# Designing a nanobody against a Streptomyces peptidase inhibitor

The target is a peptidase inhibitor family I36 protein from Streptomyces.

Target sequence: MRVQLATLGSAAALVLALGTASAQPASAAPAAGWDRCPNGYFCIFDGVDGNGTIAWFRSGSPDLRGQSMDNRTSSYWNRNGDQWALYDGYNYGSGCFTVHSGARANLPSRFPSLDNVFSSLQKGGCG

Starting nanobody, numbered sequentially rather than by an antibody scheme: QVQLQESGGGLVQPGGSLRLSCAASGTIFSRSLFGWYRQAPGKERELVASIAFKSYPYYAESVEGRFTISRDNVKNTLYLQMNSLKPEDTAMYYCRDESKESWGQGTQVTVSS

All structures and binding effects here are computed predictions, not measurements.

Trial 1. Binding-wise, the Arg31Lys, Ala52Gln and Glu101Tyr variant is predicted to be severely impaired relative to the starting design, our first reference. In the reference, Arg31 of CDR1 hydrogen-bonds to the backbone of target Tyr92 and Ser94, Ala52 of CDR2 grazes the surface, and Glu101 of CDR3 bonds to target His100. Lysine may be unable to reproduce arginine's bonds, but the variant has no reliable pose, so the cause stays open.

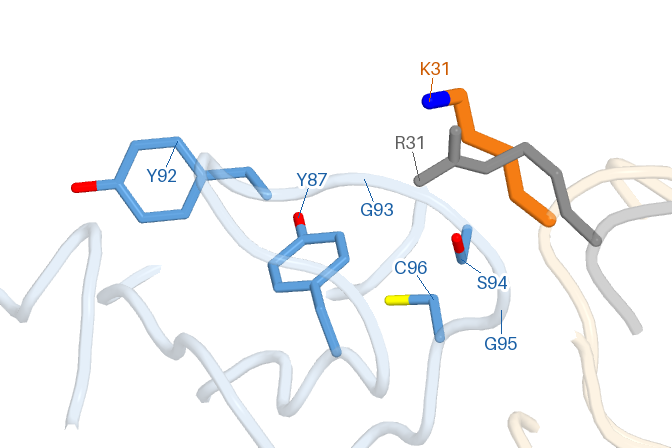
Arg31Lys near target Tyr92, Ser94 and Cys96, with the old side chain gray, the new one orange and target residues blue. Only one of the repeated predictions is pictured each time, with dashes for its possible hydrogen bonds; the discussion ignores those that don't recur across predictions.

Trial 2. If we introduce Ile28Phe, Leu33Phe and Glu98Ile, we can expect much tighter binding. In CDR1, Leu33 touches target Phe97 and Leu114, while Phe33 also reaches Asp88, Gly95, Cys96 and Phe118. In CDR3, Ile98 settles against target Phe97 and Phe111, which Glu98 only brushes. Position 28 makes no steady contact either way. Better coverage of a hydrophobic patch probably explains the gain, and all three substitutions enter the new reference.

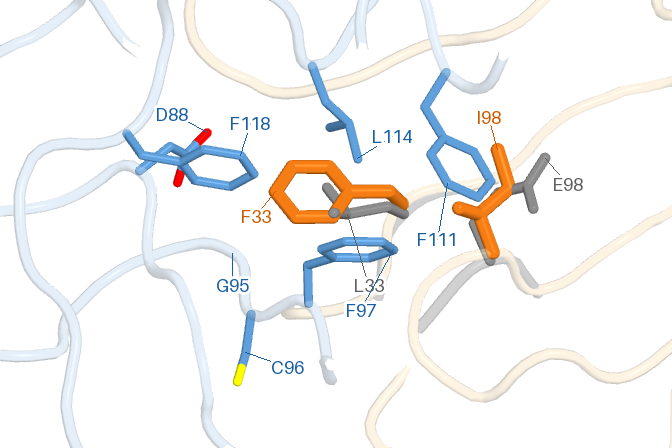
Leu33Phe and Glu98Ile beside target Phe97, Phe111, Leu114 and Phe118.

Trial 3. With Arg31Phe, Ala52Ser and Tyr58Met applied, predicted binding to the target is greatly reduced. Phenylalanine lacks the donors with which Arg31 bonds to the target's Tyr92 and Ser94 backbone. The other two substitutions alter CDR2 residues that rest against target Ser113 and Pro112, respectively. No dependable pose emerges to tell these effects apart, and the reference stays.

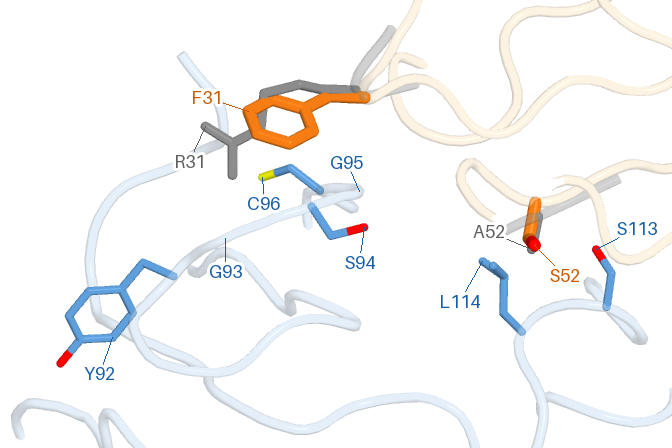
Arg31Phe and Ala52Ser, laid onto the reference pose, near target Tyr92, Ser94 and Ser113.

Trial 4. Here's the takeaway for Phe53Tyr and Tyr58Pro in CDR2: predicted binding deteriorates. Tyr53 keeps the contacts with target Asp88 and Gly95, and Pro58 touches Ser113 as well as Pro112. Elsewhere, binder Phe33 loses target Phe118, and binder Lys100 moves its backbone-directed hydrogen bond from target Cys126 to Gly127. Proline's constrained backbone might shift the fit, though neither substitution is isolated.

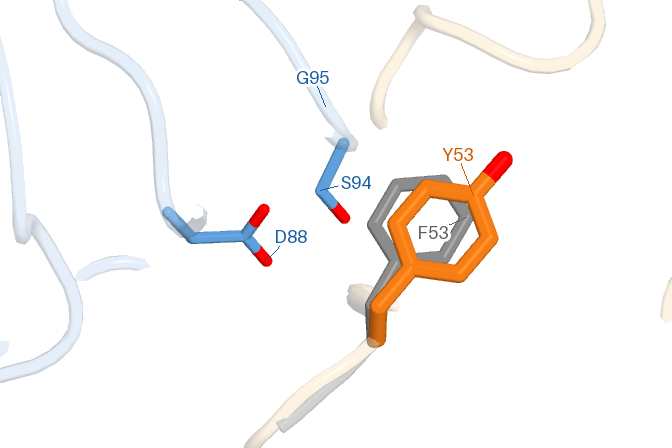
Phe53Tyr beside target Asp88, Ser94 and Gly95.

Trial 5. The binder's modeled affinity following Phe33Val decreases sharply from the reference. Of the broad patch that Phe33 covers, valine retains only target Leu114. It is still hydrophobic, but apparently too short to reach across to target Phe97 and Phe118.

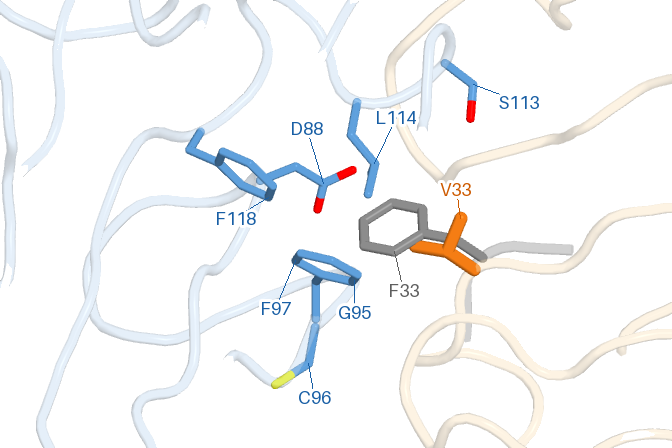
Phe33Val among target Phe97, Leu114 and Phe118.

Trial 6. The Ser50Val and Ser99Trp variant is thought to leave this binder far less able to bind the target. In the reference, Ser50 of CDR2 hydrogen-bonds to target Ser113, and Ser99 of CDR3 to the backbone of target Cys96. Both hydroxyls disappear, and tryptophan adds considerable bulk. Either change could be responsible, since the variant cannot be placed with confidence.

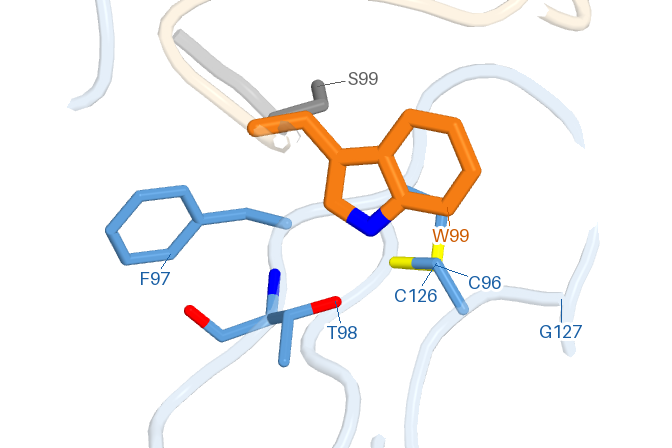
Ser99Trp, laid onto the reference pose, near target Cys96, Phe97 and Thr98.

Trial 7. Binding-wise, the Ala52Gly and Phe53Thr variant is expected to be heavily impaired. Thr53 forms new hydrogen bonds to target Asp88 and the Gly95 backbone, while Gly52 gives up alanine's contact with Ser113. Next door, binder Lys54 loses its hold on target Asn71 and Val117. The new bonds seemingly cannot make up for the lost packing and the disturbed neighbor.

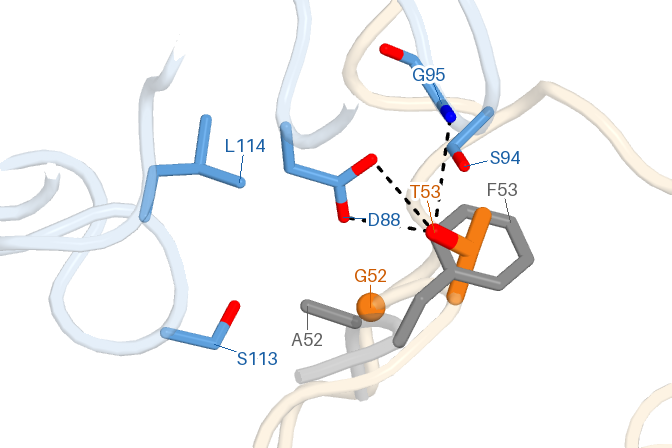
Phe53Thr and Ala52Gly near target Asp88, Gly95 and Ser113.

Trial 8. If we introduce Phe33Ile and Glu101Thr, the prediction is much looser binding. Like valine, Ile33 reaches only target Leu114, and binder Ala52 also slips off target Ser113. Thr101 makes no steady contact, where glutamate just skims target His100. The resemblance to trial 5 suggests that losing the ring is the main problem.

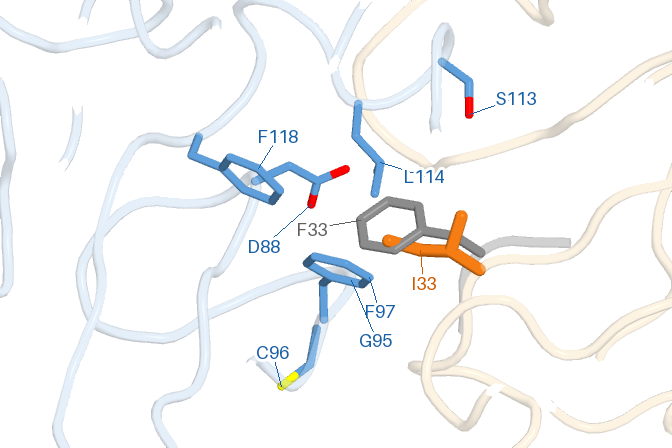
Phe33Ile among target Phe97, Leu114 and Phe118.

Trial 9. With Ile51Leu, Phe53Arg and Lys54Ile applied in CDR2, binding is presumably much reduced. Ile51 hardly meets the target, but Phe53 lies against Asp88 and Gly95. Lys54 hydrogen-bonds to target Asn71 and Ser119 and to the backbone of Asp88 and Val117, which an isoleucine side chain cannot do. That loss is a plausible cause, although there is no trustworthy pose to confirm it.

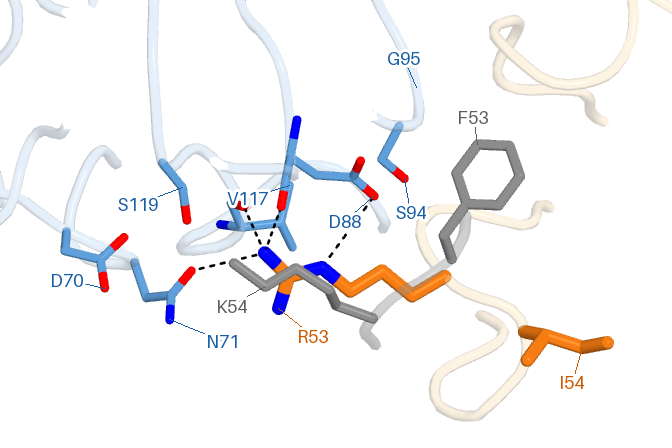
Phe53Arg and Lys54Ile near target Asn71, Asp88, Val117 and Ser119.

Trial 10. Here's the takeaway for Arg31Leu and Lys54Phe: computed binding deteriorates badly. Two long, positively charged hydrogen-bond donors become nonpolar, and no convincing pose remains. Their partners, including the backbone of target Tyr92, Ser94, Asp88 and Val117, probably need polar groups that hydrophobic bulk cannot supply. The two effects cannot be separated here.

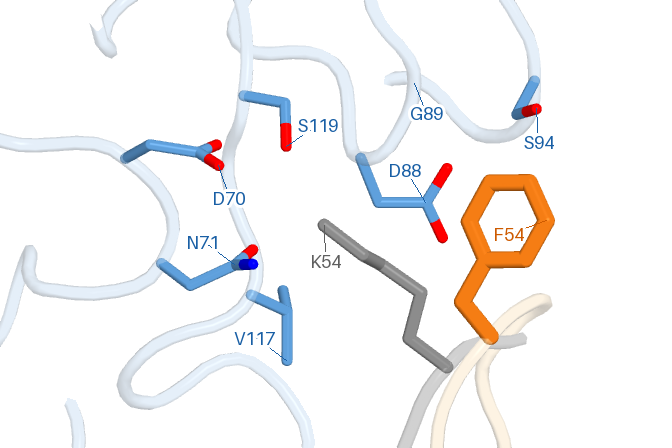
Lys54Phe near target Asn71, Asp88, Val117 and Ser119.

Trial 11. Following Ser55Asn in CDR2, predicted affinity decreases against the reference. Ser55 hydrogen-bonds to the backbone of target Ser113, whereas asparagine only grazes Ser113, Asp115 and Val117. Both side chains are polar, so the difference is likely geometric, with the short hydroxyl better placed to make the bond.

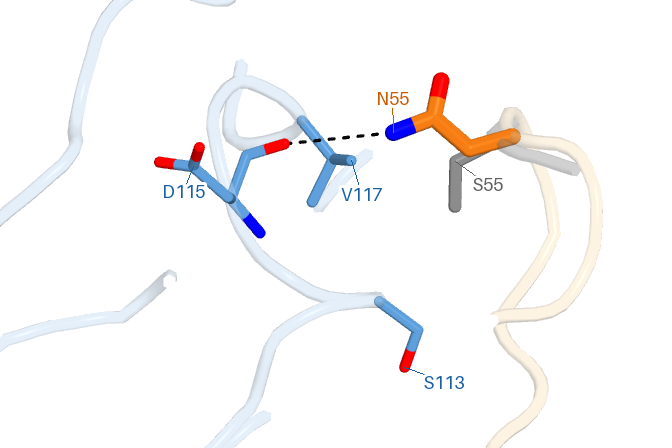
Ser55Asn beside target Ser113, Asp115 and Val117.

Trial 12. The Phe33Leu variant is thought to be far less able to bind the target. This restores the starting residue while keeping Phe28 and Ile98, so it isolates the value of the ring that spans target Phe97, Leu114 and Phe118. The variant has no reliable pose, although the starting design has one with Leu33, a difference the contacts do not explain.

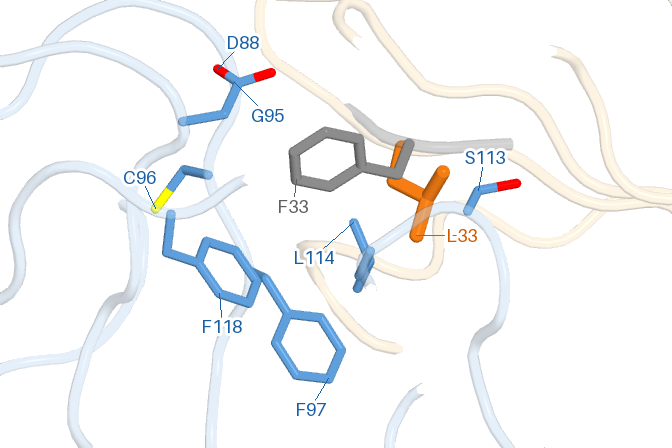
Phe33Leu among target Phe97, Leu114 and Phe118.

Trial 13. Binding-wise, the Ser55Gly, Ile98Glu and Lys100Asn variant is modeled as strongly impaired. Gly55 drops the hydrogen bond to target Ser113, and Asn100 drops lysine's bond to the Cys126 backbone. Glu98 still touches target Phe111 but loses Phe97. A charged group probably suits that aromatic surface poorly, though all three substitutions remove a contact and may share the cost.

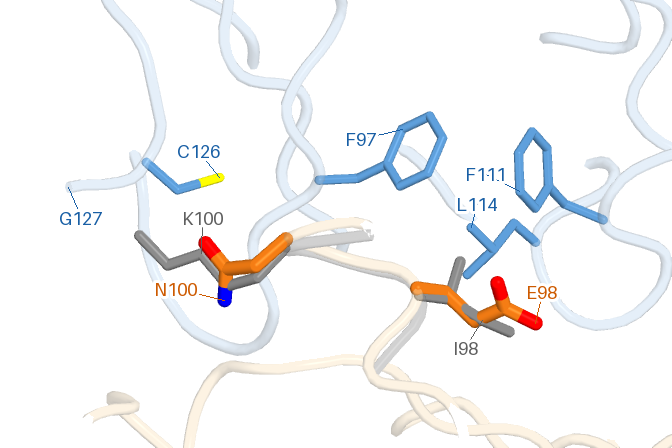
Ile98Glu and Lys100Asn near target Phe97, Phe111 and Cys126.

Trial 14. If we introduce Ser55Gly and Glu101Gly, we can expect tighter binding. Neither glycine makes a steady contact, so the binder gives up its Ser55 bond to the target's Ser113 backbone and a marginal touch on His100. These losses do not explain the gain. Both substitutions are carried into the new reference.

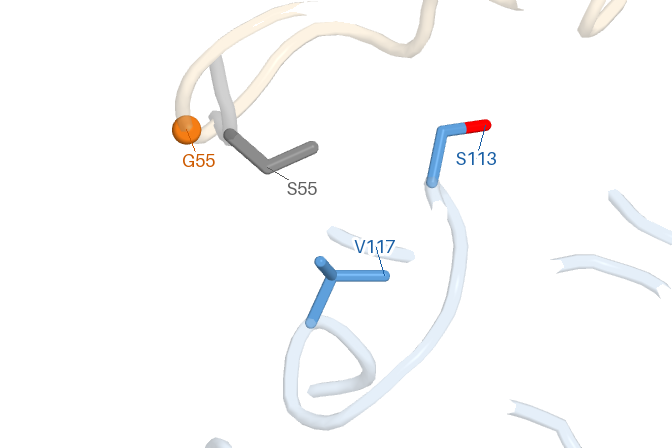
Ser55Gly near target Ser113 and Val117.

Trial 15. With Gly101Glu applied, predicted binding is reduced. The restored glutamate only brushes target His100, while binder Ser99 loses a backbone-to-backbone hydrogen bond with target Thr98. Glycine's flexibility may let CDR3 line up against this target strand. The reference keeps Gly101, whose benefit this trial isolates.

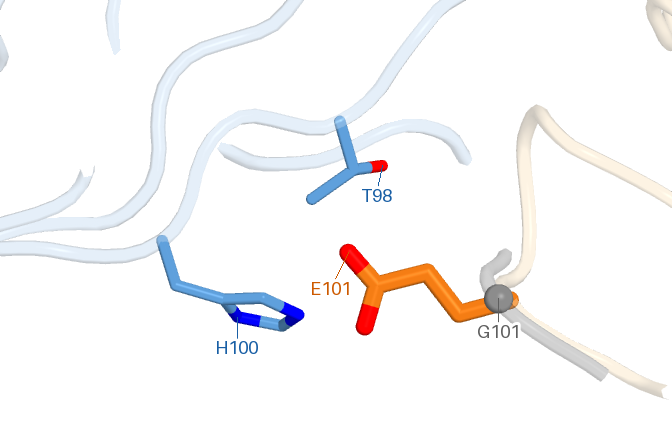
Gly101Glu near target Thr98 and His100.

Trial 16. Here's the takeaway for Gly55Ser: predicted binding improves. Serine regains the hydrogen bond to the backbone of target Ser113, which glycine cannot offer from a side chain. The gain in trial 14 therefore appears to come from Gly101, despite the loss of Ser55. This variant becomes the reference.

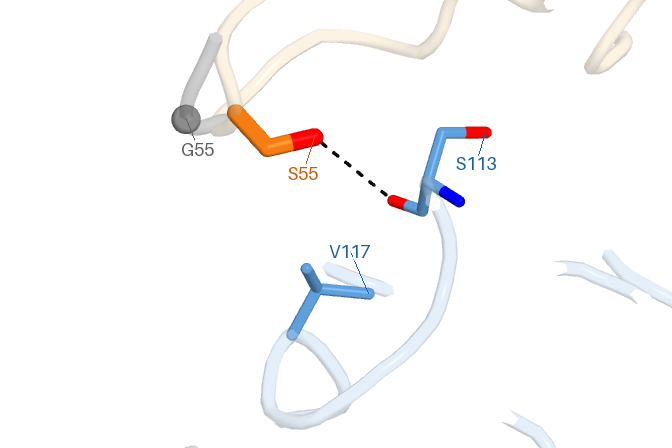
Gly55Ser near target Ser113 and Val117.

The best design overall is the one from trial 16, carrying Ile28Phe, Leu33Phe, Glu98Ile and Glu101Gly. It has a confidently modeled interface and is predicted to bind far better than the starting nanobody.

Final sequence: QVQLQESGGGLVQPGGSLRLSCAASGTFFSRSFFGWYRQAPGKERELVASIAFKSYPYYAESVEGRFTISRDNVKNTLYLQMNSLKPEDTAMYYCRDISKGSWGQGTQVTVSS

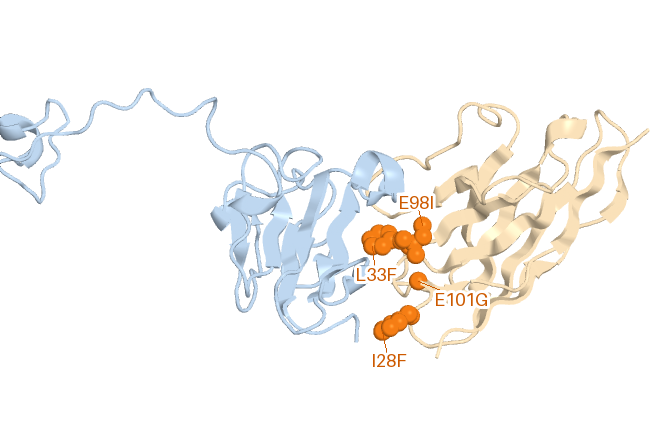
The whole final complex, with the target pale blue, the binder pale orange and side chains that differ from the start as orange spheres.

So what does this target want? Above all, the predictions favor phenylalanine at binder position 33, covering target Phe97, Leu114 and Phe118, where valine, isoleucine and leucine all fare much worse. Hydrophobic Ile98 extends that coverage to target Phe111, and Phe28 touches target Gly127 in the final model, though neither is tested alone.

Around this patch, the predictions favor well-placed hydrogen-bond donors. Binder Arg31 serves the backbone of target Tyr92 and Ser94, and Lys54 the site formed by Asn71, Asp88, Val117 and Ser119. Small serines at binder positions 50 and 55 engage target Ser113, and Ser99 meets the Cys96 to Thr98 strand, apparently helped by glycine at 101. Binder Phe53 adds packing against target Asp88 and Gly95, while Leu47, Ala52 and Tyr58 cover Pro112 and Ser113.

The models argue against a smaller side chain at 33, asparagine or glycine at 55, and glutamate at 101. They also discourage nonpolar replacements at 31, 50, 54 and 99 and a charge at 98, although that evidence comes only from combined substitutions.